User: The target is a DUF2513 domain-containing protein from Clostridia.

Target sequence: MNVNEKIISTKTELLETIKQGVNILDYIKDERDIDFVTNAIVIEKNDEDSYYEETAEIVFKSILYYVLFTDGETKTLNRCKEIAKYGINGIDGINKIRDLVANEERANILFKPVEIASEATAKAVFEKLNERLSKI

Starting minibinder: MSAEEAREDFLRAARRALASGDPDAITGEVLVKALRAFMALRTQIAEEGSPDERLERAKAAFELIDELMRRKRDGRTEGTLELLRALVEFFEEA

This is the structural model for those sequences.
Amino acid sequence: MNVNEKIISTKTELLETIKQGVNILDYIKDERDIDFVTNAIVIEKNDEDSYYEETAEIVFKSILYYVLFTDGETKTLNRCKEIAKYGINGIDGINKIRDLVANEERANILFKPVEIASEATAKAVFEKLNERLSKI
Amino acid sequence: MSAEEAREDFLRAARRALASGDPDAITGEVLVKALRAFMALRTQIAEEGSPDERLERAKAAFELIDELMRRKRDGRTEGTLELLRALVEFFEEA
């Protein structure tokens, strides 16, 4: 991922760039950058919660596609974090996210694991996602 | 994760589930890996300007994933091993 002529290729480099106040969404050019961002933020190598972590990454990717490709949206990481927080407020909050992502094809596809999960499972996915987002 | 890495990650998990012969081994994890593999493939197809036939086959694979997810949500296990095998055969063809 290229940020102002600097190649960012590790989680540590990405987190440092975010701490400096850079809006990293401005520098996403393609799917590889999206995959790098979502993986670097959500996936931790020593986490035994593979399902919840992998699903949280997919959900973050859904939110990211929505924010990046929806006209009128605020294209910032903070907006992504705000949307992700709706999911810890139970089914009404999860439904709010579903309504947001429904109109962006790729975002809608990536949200399906949440739509078909039990309420308890979906809540746990959002708890995992919000835990990872709180670190940035 | 590249399309190839996502494909192999799905195949490894799916083959274990098929080898068990137990529909309950088709876990949410297996299906999430399938979706990741599909999305990576869709991006690859778009970037490469692939033939319409390849895109239509990928759409059919997504329909299998979607049906498997619906059956898991509903607790329906009939035919799920056959659906997973069809999905594995699709990804093996790469």
């Amino acid at each position: 991922m290229n940020v102002n002529e600097k190649i960012i290729s590790t989680k540590t480099e990405l987190l440092e760039t975010i701490k400096q106040g850079v809006n990293i969404l401005d520098y996403i050019k393609d799917e590889r950058d999206i995959d790098f961002v979502t993986n670097a933020i959500v996936i931790e190598k020593n986490d035994e919660d593979s399902y919840y972590e992998e699903t949280a990454e997919i959900v973050f990717k859904s939110i990211l596609y929505y924010v990046l490709f929806t006209d009128g949206e605020t294209k910032t990481l903070n907006r992504c974090k705000e949307i992700a927080k709706y999911g810890i407020n139970g089914i009404d909050g999860i439904n709010k996210i579903r309504d947001l992502v429904a109109n962006e094809e790729r975002a809608n596809i990536l949200f399906k694991p949440v739509e078909i999960a039990s309420e308890a499972t979906a809540k746990a996915v959002f708890e995992k996602l919000n835990e990872r987002l709180s670190k940035i | 994760m590249s399309a190839e890495e996502a494909r192999e990650d799905f195949l490894r998990a799916a083959r274990r589930a098929l080898a068990s012969g137990d529909p309950d081994a088709i876990t949410g994890e297996v299906l999430v890996k399938a979706l990741r593999a599909f999305m990576a493939l869709r991006t690859q197809i778009a970037e490469e300007g692939s033939p319409d036939e390849r895109l239509e086959r990928a759409k059919a694979a997504f329909e299998l994933i979607d049906e498997l997810m619906r059956r898991k949500r509903d607790g329906r296990t009939e035919g799920t091993l056959e659906l997973l095998r069809a999905l594995v055969e699709f990804f093996e063809e790469a």

Model: All structures and binding effects here come from computation, not experiment.

User: What does Val32→Leu/Arg73→Phe do to the binder? Val32, on helix 2, nestles among the target's Tyr51, Glu54, Ile58 and Pro113; Arg73, on helix 3, touches target Ile116.

Model: It is predicted to bind much worse, with no reliable placement. Leucine may crowd valine's niche, though either replacement could be responsible.

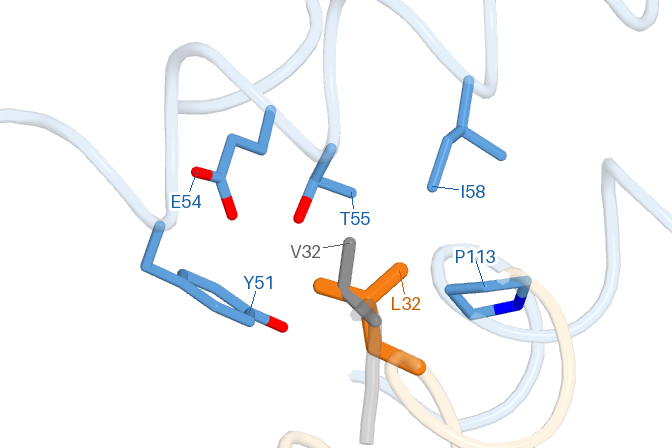
Val32→Leu by target Tyr51, Ile58 and Pro113, with the old side chain gray, the new orange and target residues blue. Throughout, dashed lines are the polar contacts of just the one model drawn; a bond that most other predictions lack is treated as absent in the text.

User: And Met1→Gln/Gly28→Lys/Val32→Asn? Met1 and Gly28 only graze target Asp35 and Tyr51, respectively; Val32 fills that niche.

Model: This mutant is also predicted to bind much worse, and its position is uncertain. Polar asparagine plausibly suits the greasy niche poorly.

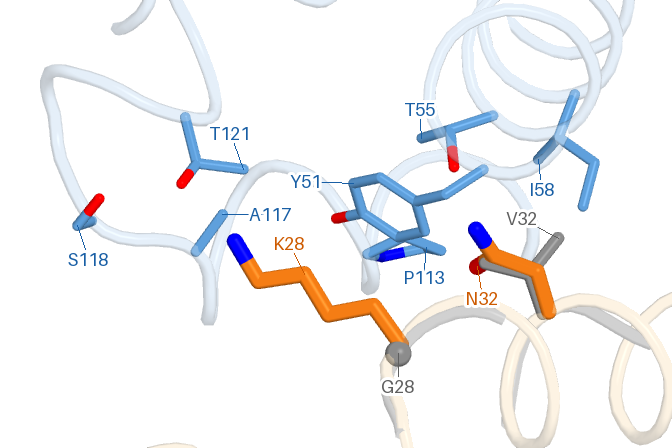
Val32→Asn/Gly28→Lys overlaid on the earlier pose, near target Tyr51 and Pro113.

User: What about Arg42→Leu/Phe62→Lys? Arg42 forms a salt bridge with target Glu105; Phe62 lies against target Ile109 and Lys112.

Model: Worse binding is predicted. Leu42 loses the bridge, and Lys62 keeps only Ile109, perhaps repelled by Lys112.

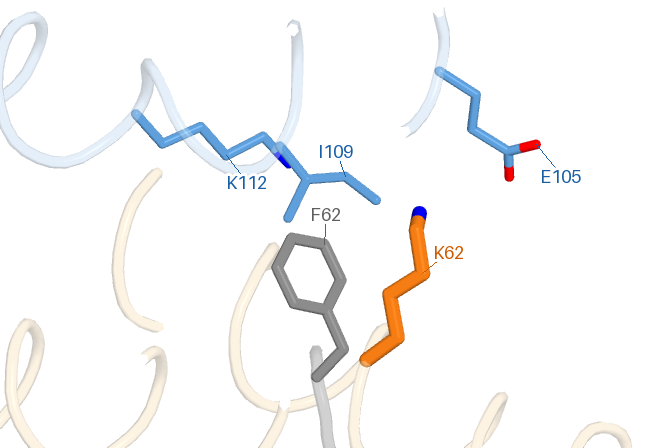
Phe62→Lys beside target Ile109 and Lys112.

User: Gly28→Leu/Glu29→Arg/Arg42→Lys? Gly28 skims target Tyr51, Glu29 sits near the like-charged Glu54, and Arg42 pairs with Glu105.

Model: The mutant is predicted to bind worse. Leu28 reaches target Tyr51 and Ile116, and Arg29 hydrogen-bonds to Ser50, but the shorter Lys42 loses Glu105, which may outweigh those gains.

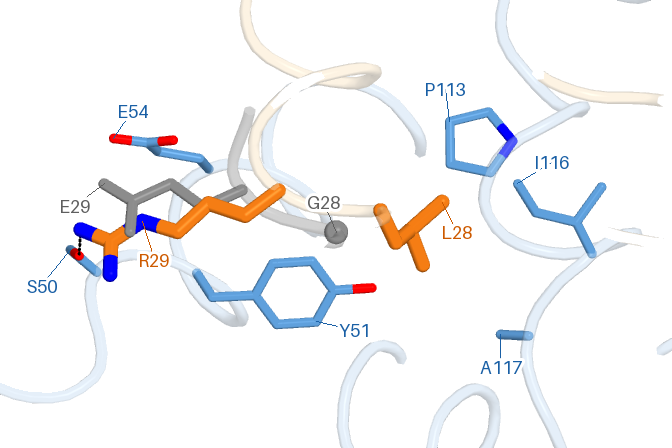
Glu29→Arg/Gly28→Leu near target Ser50, Tyr51 and Ile116.

User: Val32→Ile/Leu35→Met? Both original residues rest on target Pro113.

Model: Predicted binding is much worse, with no dependable pose. Both replacements are conservative, suggesting that this patch needs shape as well as hydrophobicity.

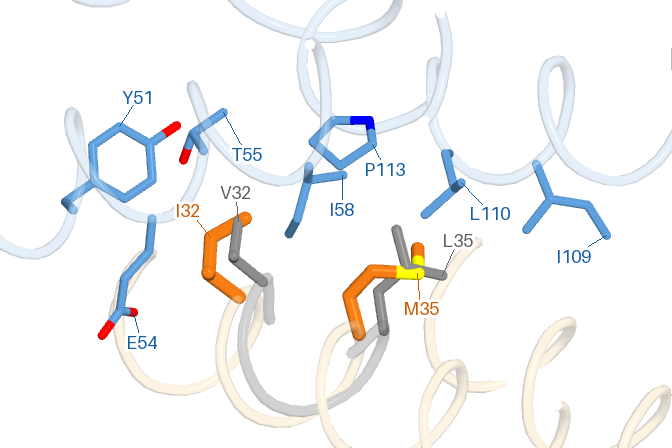
Val32→Ile/Leu35→Met near target Ile58 and Pro113.

User: Gly28→Ile/Glu29→Arg/Val32→Phe? The originals all lie around target Tyr51 and Glu54.

Model: It is predicted to bind much worse. Ile28 and Phe32 contact target Tyr51 and Arg29 bridges to Glu54, but binder Lys33 loses its own Glu54 bridge. The bulky ring may disturb the fit.

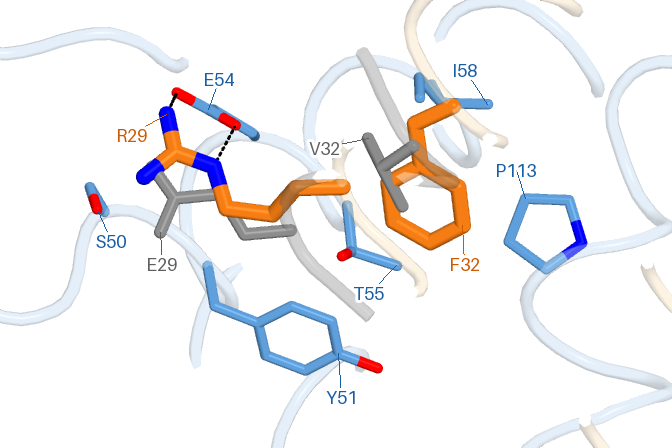
Val32→Phe/Glu29→Arg near target Tyr51, Glu54 and Ile58.

User: Leu35→Glu/Asp66→Glu? Leu35 covers target Pro113, and Asp66 pairs with target Lys112.

Model: The model expects much worse binding and finds no convincing arrangement. Burying glutamate's charge against proline is a likely cost.

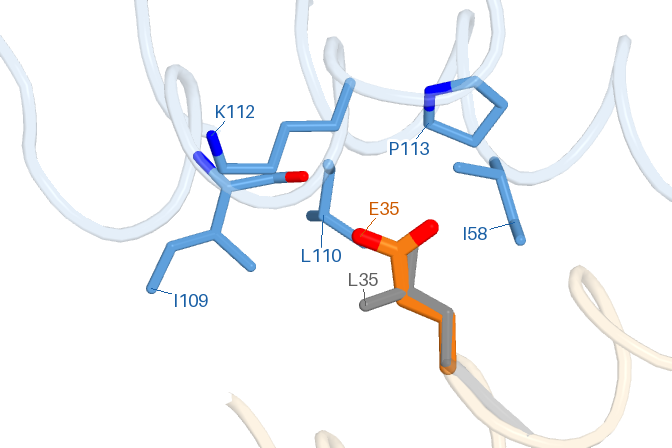
Leu35→Glu overlaid on the earlier pose, near target Ile109 and Pro113.

User: Glu29→Arg/Thr43→Ile? Glu29 faces target Glu54, and Thr43 touches target Glu31.

Model: This mutant is predicted to bind much better and becomes the incumbent. Arg29 bridges to target Asp49 and leans on Tyr51, while Ile43 spans target Glu31, Arg32 and Asp35. Binder Arg42 switches its bridge from Glu105 to Glu31. Relieved repulsion and broader packing may both contribute.

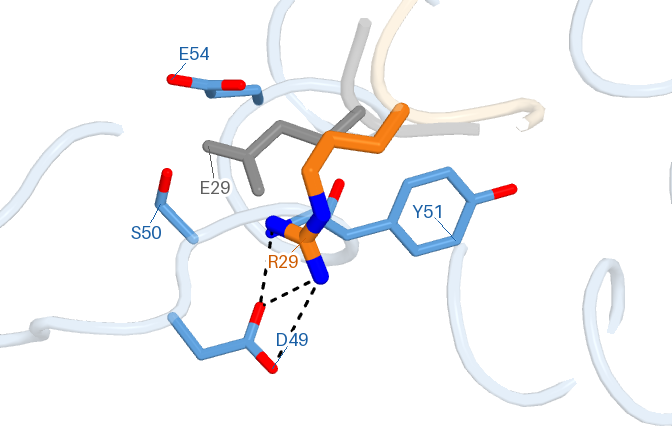
Glu29→Arg near target Asp49, Tyr51 and Glu54.

User: On that incumbent, Gly28→Leu/Arg36→Gln/Lys72→Tyr? Gly28 and Lys72 brush target Tyr51 and Ile116, respectively; Arg36 bridges to Glu54 and Glu57 and touches Ile58.

Model: It is predicted to bind better, so all three carry forward. Leu28 meets target Pro113 and Ile116, Tyr72 also covers Ile116, and Gln36 retains Ile58. Added hydrophobic contact may offset the lost bridges, as may Arg29 moving to Glu54.

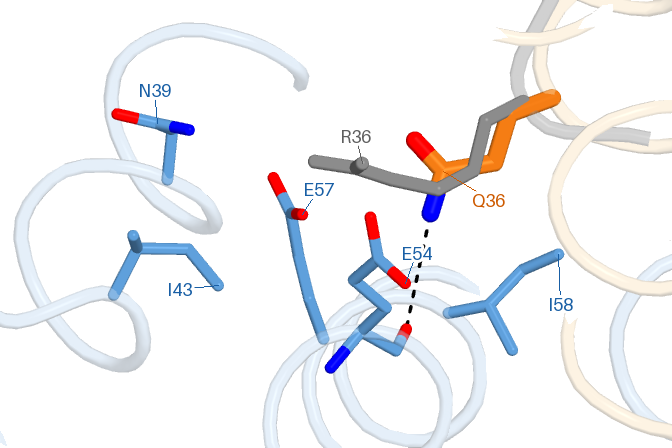
Arg36→Gln near target Glu54, Glu57 and Ile58.

User: Lys33→Asp/Leu35→Met? Lys33 pairs with target Glu54; Leu35 now sits among Ile58, Ile109 and Pro113.

Model: Much worse binding is predicted, without a settled pose. Aspartate would repel Glu54, and methionine may again fit poorly.

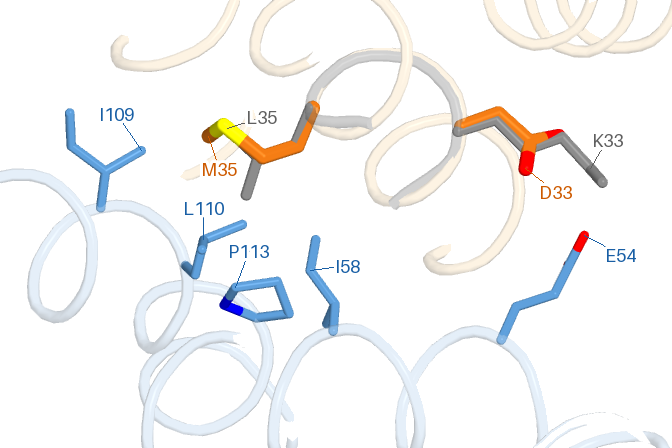
Leu35→Met/Lys33→Asp overlaid on the earlier pose, near target Glu54 and Pro113.

User: Lys33→Gly/Ile43→Phe/Glu47→Ser? Their respective target partners are Glu54, Glu31 and Arg32.

Model: The mutant is predicted to bind much worse. Phe43 still touches Glu31, but Gly33 and Ser47 make no lasting contact. Two salt bridges vanish, and glycine may also loosen the helix.

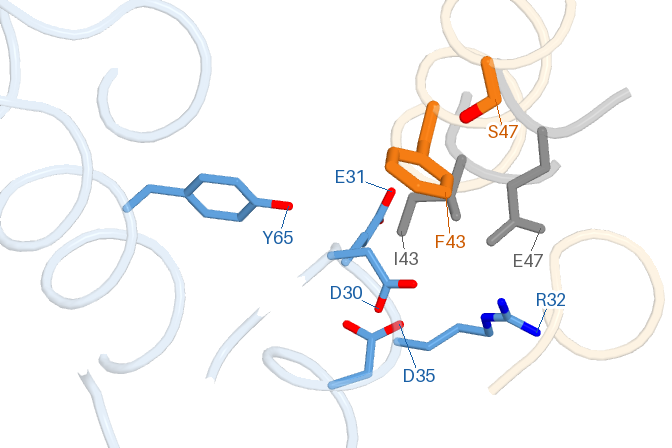
Ile43→Phe/Glu47→Ser near target Glu31 and Arg32.

User: Asp9→His/Phe62→Met/Arg73→Phe? Asp9, on helix 1, is near target Glu54; Phe62 touches Ile109 and Lys112, and Arg73 touches Ile116.

Model: Binding is predicted to be much worse. The binder shifts: Phe73 meets target Tyr51, Pro113 and Ala117, Met62 keeps only Lys112, and His9 has no stable partner. Binder Leu28 loses Pro113 and Ile116, possibly displaced by the new ring.

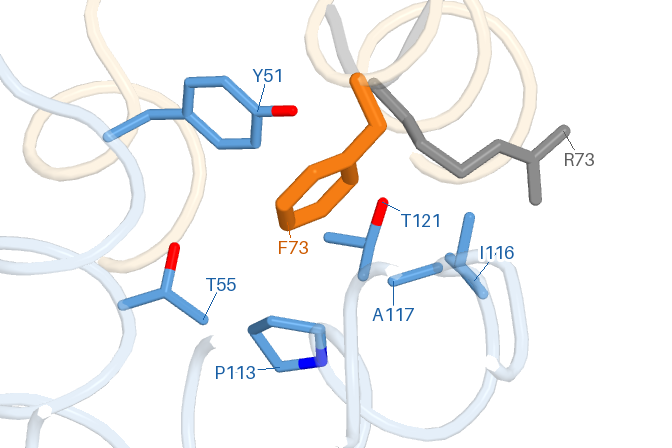
Arg73→Phe near target Tyr51 and Pro113, with the old binder overlaid on the new pose.

User: Leu28→Arg/Arg42→Glu/Glu47→Arg? Leu28 contacts target Pro113 and Ile116, Arg42 lies against Arg106, and Glu47 bridges to Arg32.

Model: This one is predicted to bind much worse and has no trustworthy placement. Arg28 would bring charge to a hydrophobic patch, and Arg47 would face another arginine.

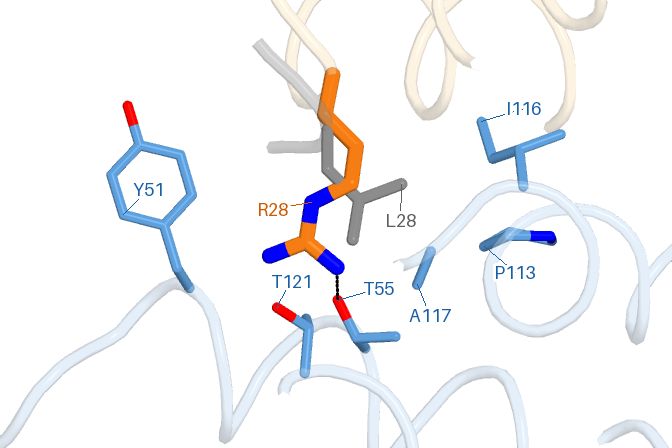
Leu28→Arg near target Pro113 and Ile116.

User: Asp9→Arg/Met39→His? Asp9 neighbors target Glu54, and Met39 rests against target Arg106 and Leu110.

Model: The mutant is predicted to bind better and takes over as incumbent. Arg9 bridges to target Glu54, hydrogen-bonds to Asn46 and touches Glu48, which binder Arg12 now pairs with. His39 hydrogen-bonds to target Asp35 and contacts Lys61, Tyr65 and Leu110. Both seem to complement acidic surfaces, though their shares are unknown.

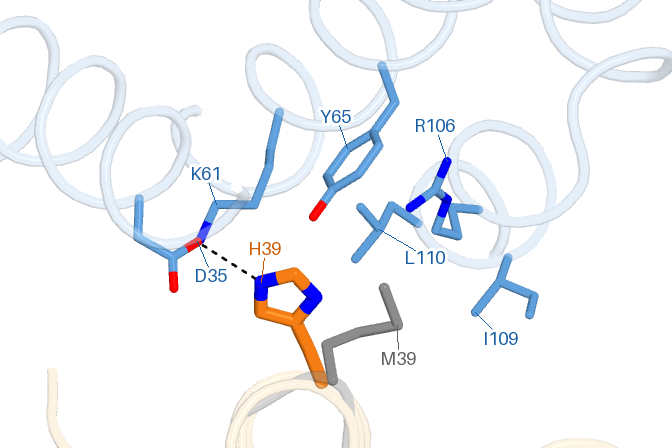
Met39→His near target Asp35, Lys61, Tyr65 and Leu110.

User: Leu35→Phe/Arg73→Leu? Leu35 touches target Ile109 and Pro113, Arg73 touches Ile116.

Model: Worse binding is predicted. Phe35 adds target Ile58 and Leu110, and Leu73 keeps Ile116, but binder Val32 leaves Pro113 and Arg9 loses its bonds to Asn46 and Glu54. The ring may wedge the surfaces apart.

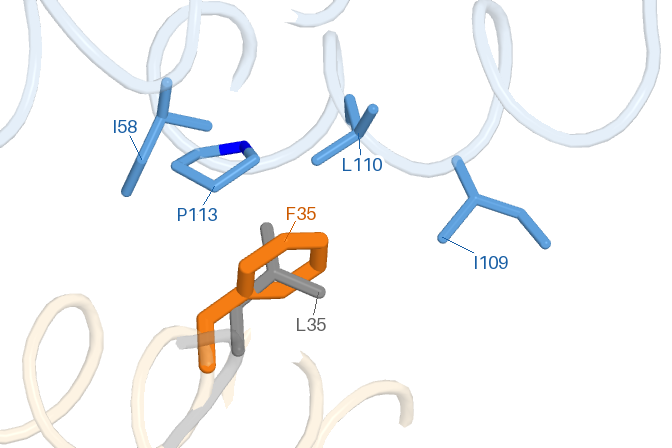
Leu35→Phe among target Ile58, Ile109, Leu110 and Pro113.

User: Arg42→Tyr/Arg73→Leu? Arg42 bridges to target Glu31 beside Arg106; Arg73 lies on Ile116.

Model: It is predicted to bind much worse. The pose moves, with Tyr42 against target Glu105 and Ile109, Leu73 against Tyr51 and Ile116, and binder Arg9 detached. Losing the Glu31 bridge may remove an anchor.

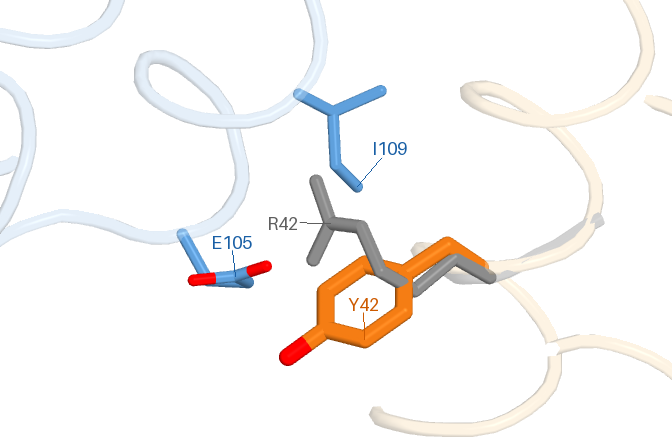
Arg42→Tyr near target Glu105 and Ile109, with the old binder overlaid on the new pose.

User: Lys33→Arg/Leu35→Trp? Lys33 bonds to target Glu54 and the Glu48 backbone; Leu35 meets Ile109 and Pro113.

Model: The prediction is for much worse binding. Arg33 keeps Glu54 and Trp35 adds target Lys112, but binder residues 9, 12 and 33 all lose Glu48. The larger side chains probably disrupt that network.

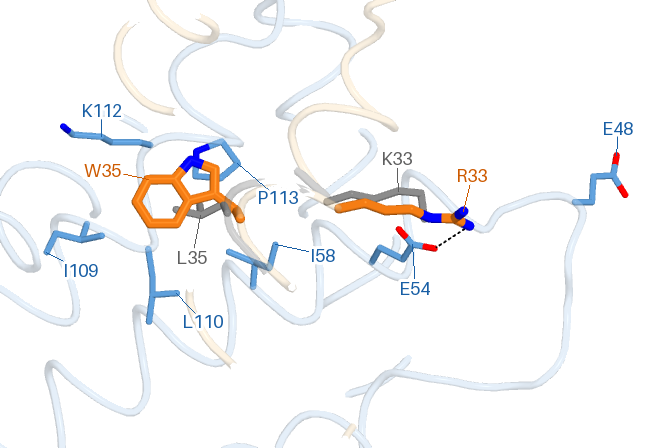
Leu35→Trp/Lys33→Arg near target Glu48, Glu54 and Pro113.

User: Leu28→Gly/Arg29→Glu? Leu28 touches target Tyr51, Ile116 and Ala117, and Arg29 touches Asp49.

Model: Predicted binding is about the same, and the incumbent stays. Gly28 only skims Tyr51 and Glu29 sits near the like-charged Asp49, while binder Leu31 picks up Ile116. The contacts don't fully explain this tolerance, but neither Leu28 nor Arg29 seems essential here.

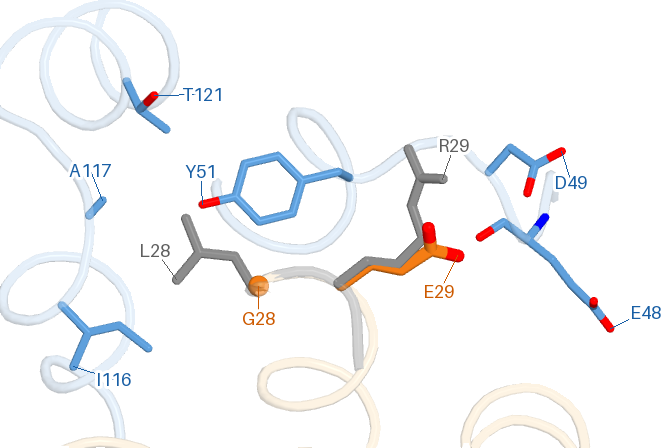
Leu28→Gly/Arg29→Glu near target Asp49, Tyr51 and Ile116.

User: Leu31→Trp/Glu47→Trp? Leu31 grazes target Ile116, and Glu47 bridges to target Arg32.

Model: The mutant is predicted to bind about equally well, so neither replacement is kept. Trp31 lies against Ile116 and Trp47 against Arg32; this packing may compensate for the lost bridge.

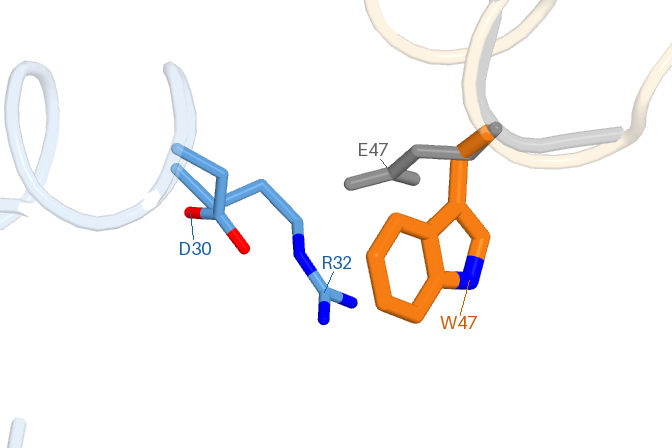
Glu47→Trp near target Asp30 and Arg32.

User: Which design is best overall?

Model: The incumbent carrying Asp9→Arg/Gly28→Leu/Glu29→Arg/Arg36→Gln/Met39→His/Thr43→Ile/Lys72→Tyr. It is predicted to bind much better than the start, with a confidently modelled interface.

Its sequence: MSAEEARERFLRAARRALASGDPDAITLRVLVKALQAFHALRIQIAEEGSPDERLERAKAAFELIDELMRRYRDGRTEGTLELLRALVEFFEEA

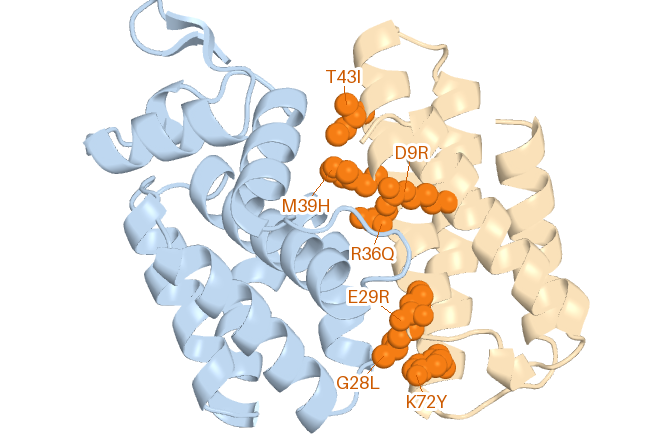
The final complex, with the target pale blue, the binder pale orange and changed side chains as orange spheres.

User: What does this target want from a binder?

Model: The predictions favor a compact hydrophobic center, with binder Val32 and Leu35 against target Tyr51, Ile109 and Pro113. Helix 3 extends it through Phe62 on Ile109 and Met69, Tyr72 and Arg73 on Ile116, while Asp66 pairs with target Lys112.

Around that center, they favor positive charge at binder Arg9, Arg12 and Lys33, facing the acidic Glu48 and Glu54, and at Arg42, facing Glu31. Binder His39 offers a hydrogen bond to target Asp35, and Ile43 adds nonpolar contact with target Glu31 and Arg32. Binder positions 28, 29, 31 and 47 look more forgiving.

They argue against extra bulk or polarity at binder positions 32 and 35, and against giving up Lys33, Arg42, Phe62 or Arg73. Every mutant combines replacements, so these preferences remain inferences.